# Nanobody variants against a DUF192 domain-containing protein

The target was a DUF192 domain-containing protein from the Microgenomates group.

Target sequence: MVGVAFKKNITPVYFETRWGLHTFFVRKPIDVVICDDNFIVRKIMRNLKPWKVLFWDPRYKKVLELPLNYKKYSKVKIGDRIQF

Starting nanobody, numbered sequentially along the chain: QLQLVETGGGLVKPGGSLRLSCVVSGFTVSDYLMAWVRQAPGKELEWVSYILPSEGFTWYEDSVKGRFTISTDNAKNTLYLQMSSLKPEDTAVYYCARDEDSKEYEDYWGQGTQVTVSS

The predicted pose of the binder on its target:
């Protein structure tokens, strides 16, 4: 459910859920990338601030939560195949 | 200007029913993935149900399956949550929300409506 650990916002966090996430306990904005089972990017939300609810098409479950503008993924686009 | 306004909450006994409404302005409800979410006092925010009206898909959190029904009325631009067989653990503030696939998140949820299930 809650993906981003409150204590560390400096590394990517990978997890799987279909049912959204919220940033209720997150203290800094994050970037979020949602992929299908083939690691194709289907949704990107950048600068997701604390106290928000993000959800997406529940057919997709691969969630990558990132510090803002994390270099490895800063240029990722919808339709890209990526690796975590 | 986008607005989502939840109504229909209240106090109900266990086993009772309520229908929540989310009146939407500024966008067409059937064009977007819409959701109901809830938060009990001191608890984490919990998703309840999603609807993707353009494809006719609905999804429900396991604890509400068979008891809750999400729907839309396009003529009234309104999202509904029909709740039946209510339990004390359904007590929460309920919010409606819209998905947005943009570079920057904007708040697309309402102020919430309180549902209290108690004897």
């Amino acid at each position: 459910m809650v993906g981003v650990a409150f204590k560390k916002n400096i590394t990517p966090v990978y997890f799987e859920t279909r049912w959204g996430l919220h940033t209720f306990f997150v203290r800094k904005p994050i970037d979020v990338v949602i992929c299908d089972d083939n690691f194709i990017v289907r949704k990107i939300m950048r600068n997701l601030k604390p106290w928000k609810v993000l959800f997406w098409d529940p057919r997709y479950k691969k969630v990558l939560e990132l510090p803002l503008n994390y270099k490895k993924y800063s240029k990722v686009k919808i339709g890209d195949r990526i690796q975590f | 200007q986008l607005q989502l306004v939840e109504t229909g909450g209240g106090l109900v006994k266990p086993g009772g029913s309520l229908r929540l409404s989310c009146v939407v302005s500024g966008f067409t409800v059937s064009d977007y993935l819409m959701a109901w979410v809830r938060q009990a006092p001191g608890k984490e925010l919990e998703w309840v149900s999603y609807i993707l009206p353009s494809e006719g898909f609905t999804w429900y959190e396991d604890s509400v399956k068979g008891r809750f029904t999400i729907s839309t009325d396009n003529a009234k631009n309104t999202l509904y949550l029909q709740m039946s067989s209510l339990k004390p653990e359904d007590t929460a503030v309920y919010y409606c929300a819209r998905d947005e696939d943009s570079k920057e998140y904007e708040d697309y949820w309402g102020q919430g409506t309180q549902v209290t299930v108690s004897s």

All structures and effects on binding described here came from computation rather than experiment.

1. The first change was F57L in CDR2, where the nanobody's phenylalanine lay against target Arg59. It was predicted to stabilize the complex, and the variant became the incumbent, the design on which further changes were made. Leu57 kept the contact with Arg59, so an aromatic ring was apparently unnecessary. Leucine may have fitted the arginine's aliphatic stem more comfortably, although the contacts alone did not explain the gain.

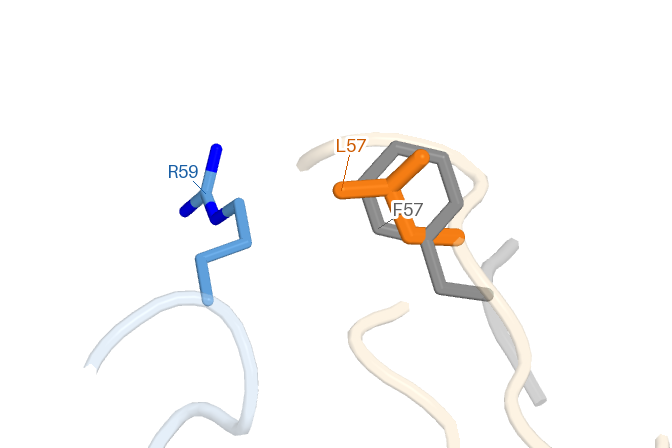
F57L beside target Arg59, with the old side chain in gray, the new one in orange and the target in blue. Here and below, any dashes link polar atoms that lie close in one sampled model; the description keeps to bonds found in a majority of the models.

2. Y105M replaced a CDR3 tyrosine that rested against target Met45, Leu48, Lys52 and Val53 and formed a hydrogen bond to the Val53 backbone. The change was predicted to destabilize the complex and was set aside. Met105 found no lasting contact, and the salt bridge between nanobody Asp107 and target Lys52 also disappeared. A flexible thioether probably could not replace a broad ring that both covered this largely nonpolar patch and carried a hydroxyl.

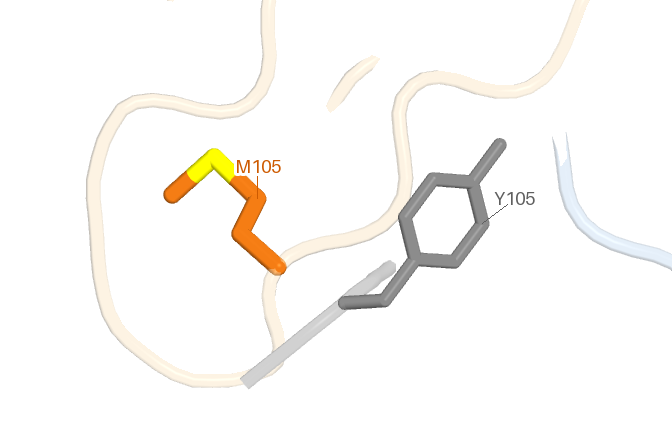
Y105M, with the previous nanobody superposed on the new pose and no target residue near enough to be drawn.

3. Y105A cut the same tyrosine back to a methyl group, removing the ring from the target patch around Met45 and Val53. The prediction was a less stable complex than the incumbent's, so tyrosine stayed. Ala105 still touched target Met45 and Leu48, but not Lys52 or Val53, and both the backbone hydrogen bond and the salt bridge from nanobody Asp107 were lost. Alanine was presumably too short to span the patch.

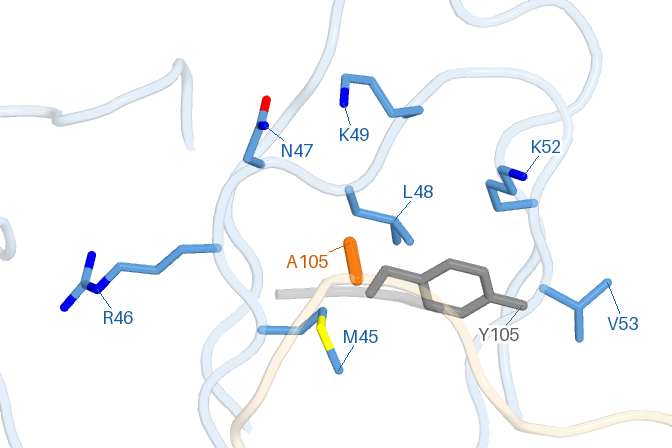
Y105A among target residues including Met45, Leu48, Lys52 and Val53.

4. In CDR1, L33I exchanged a leucine in contact with target Phe55 and Trp56 for its isomer. This was predicted to destabilize the complex severely, and Leu33 was retained. The variant could not be placed reliably on the target, which left no new contacts to interpret. Since the two side chains are equally large and similarly hydrophobic, shape was the likely issue: isoleucine branches next to the backbone and may have fitted poorly beside the aromatic pair.

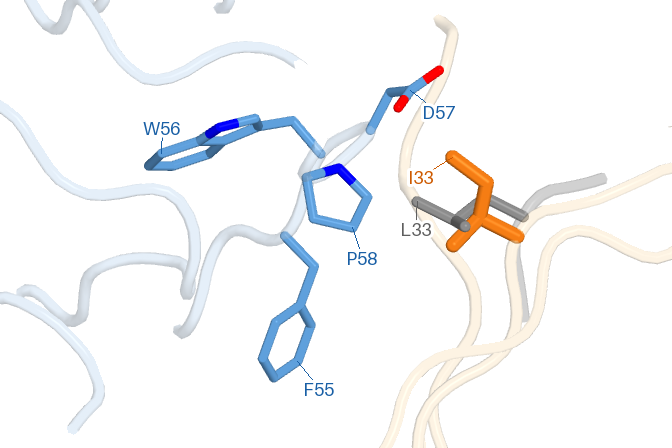
L33I with target Phe55, Trp56, Asp57 and Pro58.

5. Y50W enlarged a CDR2 side chain that sat against target Trp19, Phe55 and Pro58. A large destabilization was predicted, and the incumbent stood. No dependable binding geometry emerged for this variant. One plausible reading was that the indole was too bulky for a space bordered by the target's own rings, but there was no trustworthy structure in which to check that.

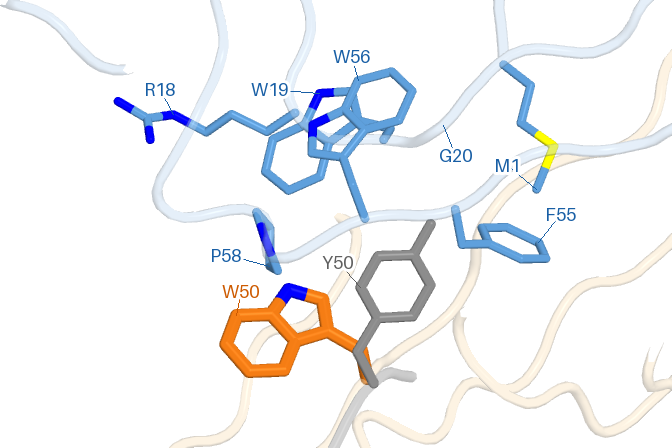
Y50W and nearby target residues, including Trp19, Phe55, Trp56 and Pro58.

6. L57S put a small polar residue in place of the CDR2 leucine that leaned on target Arg59. The complex was predicted to be less stable, so leucine was kept. Ser57 made no persistent contact with the target. Taken with the first variant, this suggested that the position needed enough nonpolar length to reach the arginine, which leucine supplied without the bulk of phenylalanine.

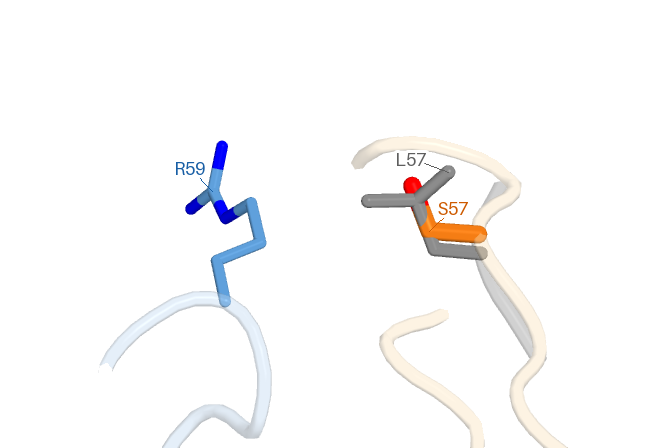
L57S next to target Arg59.

7. Nearby in CDR2, E55I removed a glutamate that formed a salt bridge with target Arg59. The change was predicted to destabilize the complex strongly and was not carried forward. The nanobody's placement became too uncertain for contacts to be assigned. Loss of the charge could have been responsible, but so could the arrival of a branched hydrophobic side chain in polar surroundings, and this variant did not separate the two.

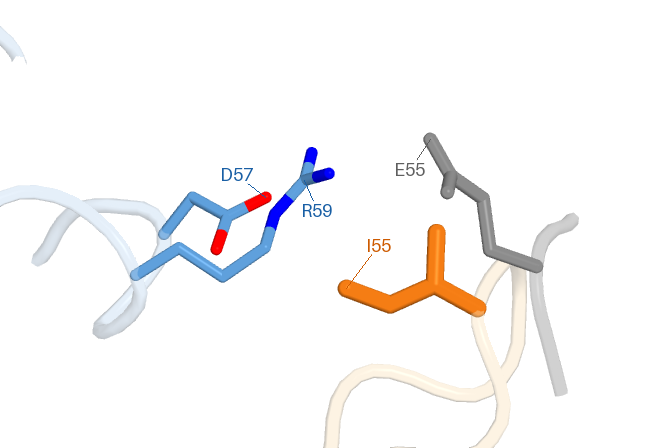
E55I near target Asp57 and Arg59.

8. K103E reversed the charge of a CDR3 lysine that only grazed target Met45 and Arg46. The reversal was predicted to stabilize the complex, and it joined F57L in the incumbent. Glu103 lay against target Ile44, made a main-chain hydrogen bond with the Arg46 backbone and formed a salt bridge with the Arg46 side chain. The gain most likely came from placing a complementary charge beside the arginine, where there had been a like charge.

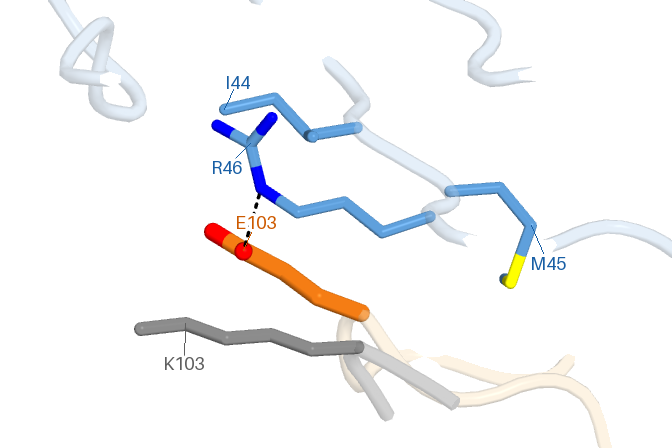
K103E alongside target Ile44, Met45 and Arg46.

9. E103I replaced that new glutamate, which engaged target Ile44 and Arg46, with a hydrophobic residue. Predicted stability fell, and Glu103 remained. Ile103 preserved both the contact with Ile44 and the hydrogen bond between the backbones, but it could not form the salt bridge. Because that was the interaction that went missing, the comparison pointed to the carboxylate as the source of glutamate's advantage.

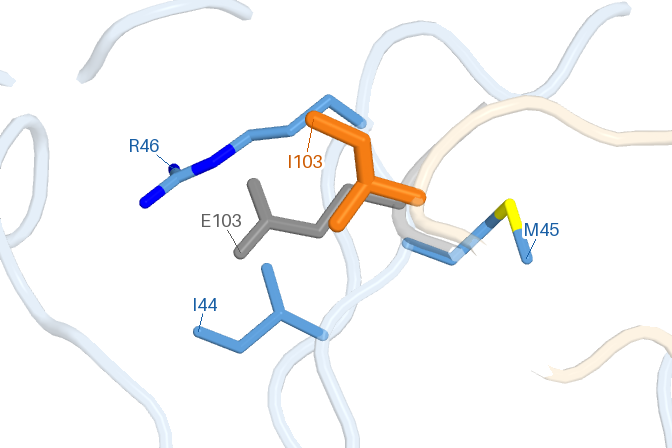
E103I with target Ile44, Met45 and Arg46.

10. Y50K introduced a long, charged side chain in place of the CDR2 tyrosine, which in this incumbent touched target Phe55 and Pro58. It was predicted to destabilize the complex and was dropped. Lys50 kept those contacts and hydrogen-bonded to the backbone of target Trp19 and Trp56. Elsewhere, however, nanobody Leu45 parted from target Val53, and nanobody Trp59 from target Trp19. The hydrogen bonds probably did not repay the lost packing and the cost of partly burying a charge among aromatic residues.

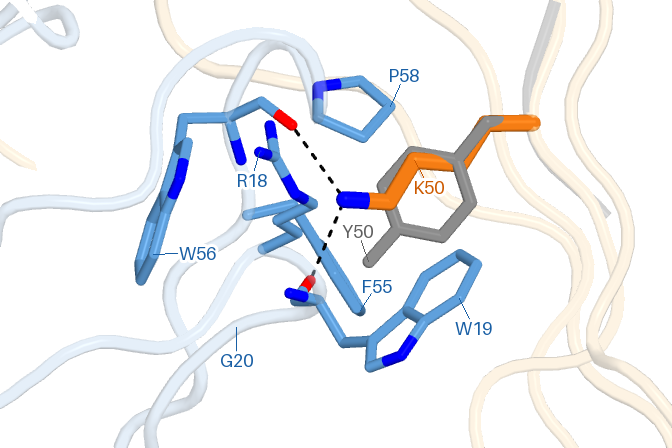
Y50K among target residues including Trp19, Phe55, Trp56 and Pro58.

11. L33G deleted the CDR1 side chain that now lay across target Phe55, Trp56 and Pro58. The modelled complex was far less stable, leaving the incumbent in place. Gly33 held no consistent contact with the target. Nanobody Tyr50 picked up target Trp56 and Asp57, and nanobody Trp59 reached target Arg59, while framework Leu45 lost target Val53. These shifts apparently could not make up for the missing hydrophobic bulk, and glycine may also have loosened the local backbone.

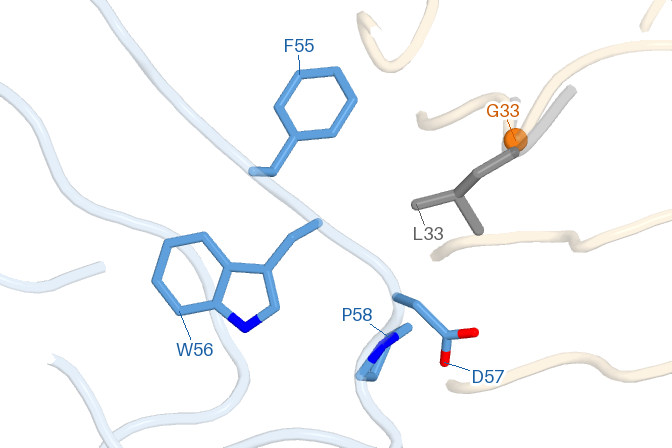
L33G facing target Phe55, Trp56, Asp57 and Pro58.

12. E103G stripped away the CDR3 side chain that touched target Ile44 and paired with target Arg46. Destabilization was predicted, and the glutamate was kept. Gly103 formed main-chain hydrogen bonds with both residues. In addition, nanobody Ser102 bonded to the target Ile44 backbone and nanobody Glu100 met target Leu54, while nanobody Asp99 left target Phe55. As with isoleucine, the salt bridge was absent, and the extra backbone bonding seemed an inadequate substitute.

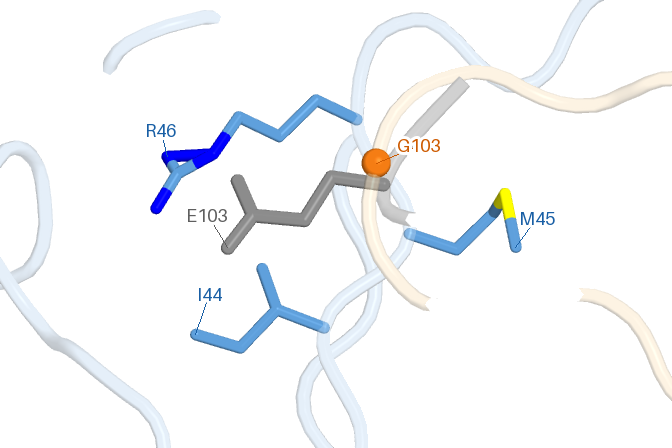
E103G beside target Ile44, Met45 and Arg46.

13. S102W placed a large aromatic residue at the neighboring CDR3 position, where serine had only brushed target Ile44 and Met45. This change was predicted to destabilize the complex greatly and was discarded. Trp102 engaged those residues no more closely than serine had, while nanobody Glu103 lost its contact with target Ile44 and both its backbone hydrogen bond and its salt bridge to target Arg46. The indole probably displaced this stretch of the loop without offering anything in return.

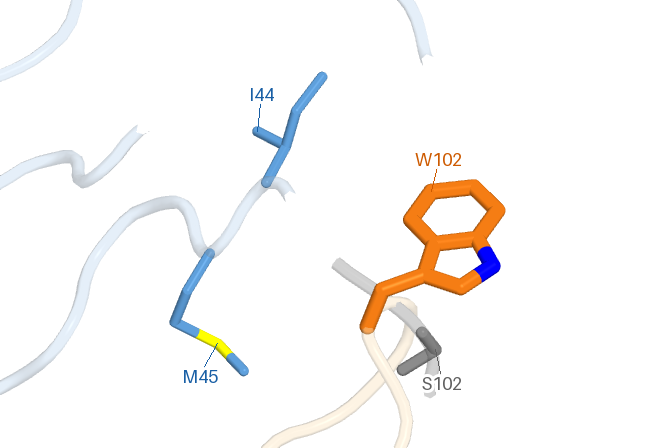
S102W near target Ile44 and Met45.

14. A35V added two methyl groups to a CDR1 alanine that touched target Phe55. A more stable complex was predicted, and the change entered the incumbent alongside F57L and K103E. Val35 stayed against Phe55, and framework Val37 now reached that ring too, whereas nanobody Leu33 and Asp99 no longer did. Framework Leu45 moved from target Val53 to Met1, and nanobody Glu55 settled against target Arg59. Valine probably filled spare room around the phenylalanine, though with so much rearrangement the gain could not be tied to one contact.

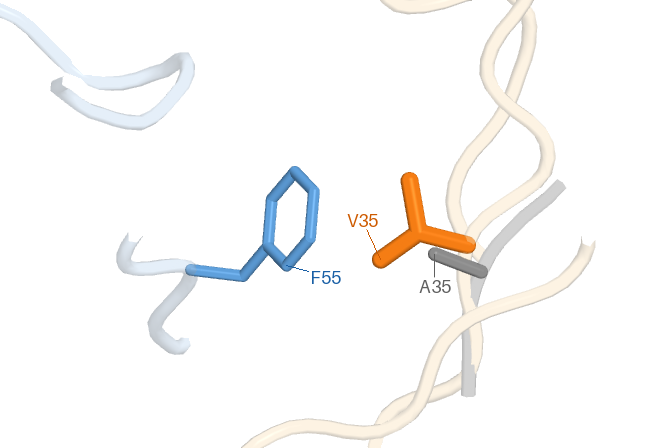
A35V next to target Phe55.

15. E55Q neutralized the CDR2 glutamate, which in this incumbent rested against target Arg59 without a salt bridge. The predicted stability was essentially unchanged, so the incumbent kept Glu55. Gln55 made only glancing contact with the arginine. The charge thus looked dispensable in this background, and the earlier isoleucine result may have owed more to hydrophobicity or branching, with the caveat that the two changes were made on different incumbents.

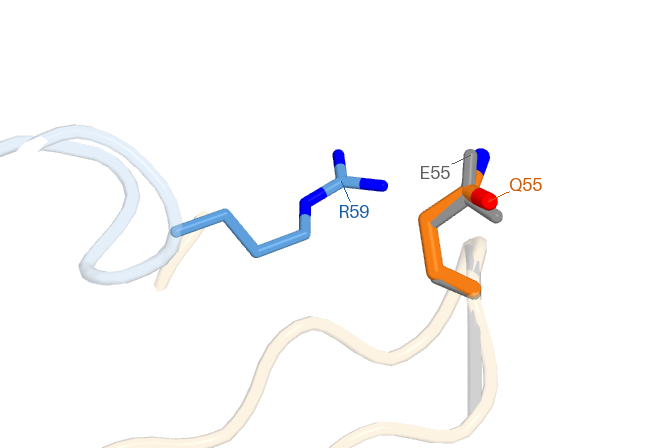
E55Q beside target Arg59.

16. Y50S kept a hydroxyl but removed the ring of the CDR2 tyrosine, which now contacted target Trp19, Phe55 and Pro58 and hydrogen-bonded to the Trp19 backbone. The substitution was predicted to destabilize the complex and was not adopted. Ser50 scarcely reached Pro58. Nanobody Asp99 regained contact with target Phe55 but lost its salt bridge to target Lys43. Together with the tryptophan and lysine variants, this implied that the site suited an uncharged side chain about the size of tyrosine.

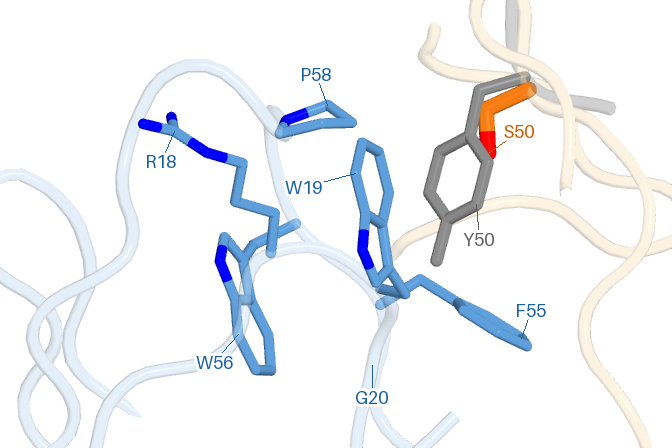
Y50S with surrounding target residues, including Trp19, Phe55 and Pro58.

17. Y105L substituted an aliphatic side chain for the CDR3 tyrosine, which by now covered target Met45, Leu48, Lys52, Val53 and Leu54 and still bonded to the Val53 backbone. The complex was predicted to lose stability, and Tyr105 was retained. Leu105 managed only a marginal contact with Met45. As the methionine and alanine variants had suggested, hydrophobicity alone seemed insufficient here, although none of these changes separated the contribution of the ring from that of its hydroxyl.

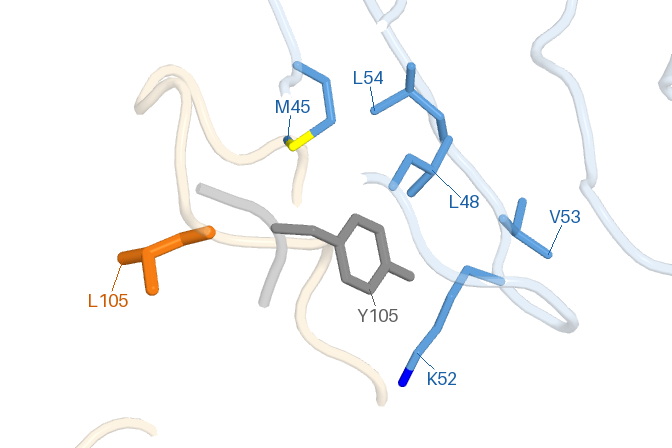
Y105L with target Met45, Leu48, Lys52, Val53 and Leu54.

The best design of the series was variant 14, which carried A35V, F57L and K103E. Its complex was predicted to be far more stable than that of the starting nanobody, and its interface was modelled with confidence.

Final sequence: QLQLVETGGGLVKPGGSLRLSCVVSGFTVSDYLMVWVRQAPGKELEWVSYILPSEGLTWYEDSVKGRFTISTDNAKNTLYLQMSSLKPEDTAVYYCARDEDSEEYEDYWGQGTQVTVSS

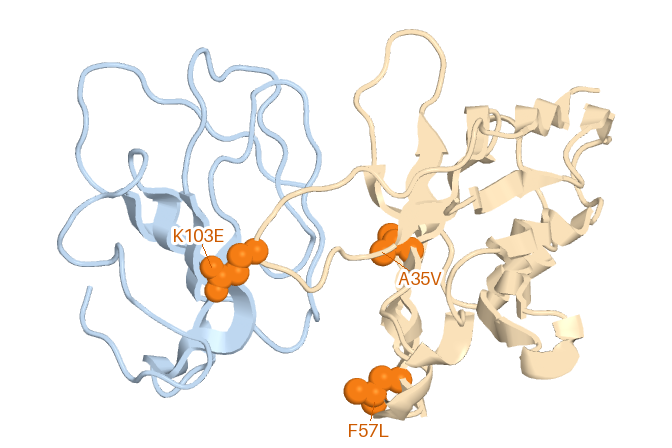
The whole final complex, with the target in pale blue, the nanobody in pale orange and the side chains that differ from the start as orange spheres.

Against this target, the predictions favored closely fitted nonpolar packing around target Trp19, Phe55, Trp56 and Pro58. On the nanobody, that meant leucine at 33, valine rather than alanine at 35, and tyrosine at 50. Nanobody Val37, Trp47, Trp59, Ala97 and Trp109 completed this surface but were not varied. A second patch, formed by target Met45, Leu48 and Lys52 through Leu54, was best served by nanobody Tyr105, which combined broad coverage with a hydrogen bond to the target backbone.

Around these patches, the predictions favored partners suited to the target's basic residues. Glutamate at nanobody position 103 paired with target Arg46, while nanobody Asp99 and Asp107, neither of them varied, paired with target Lys43 and Lys52. Beside target Arg59, the preference was for leucine at nanobody position 57 and a polar residue, glutamate or glutamine, at 55.

The changes most to be avoided, judging by predicted stability, were isoleucine or glycine at nanobody position 33, isoleucine at 55, and tryptophan at either 50 or 102, where the small serine appeared to leave Glu103 free to engage. Lesser but clear penalties came from replacing Tyr105 with a nonaromatic residue, putting lysine or serine at 50, shortening 57 to serine, or giving up the negative charge at 103.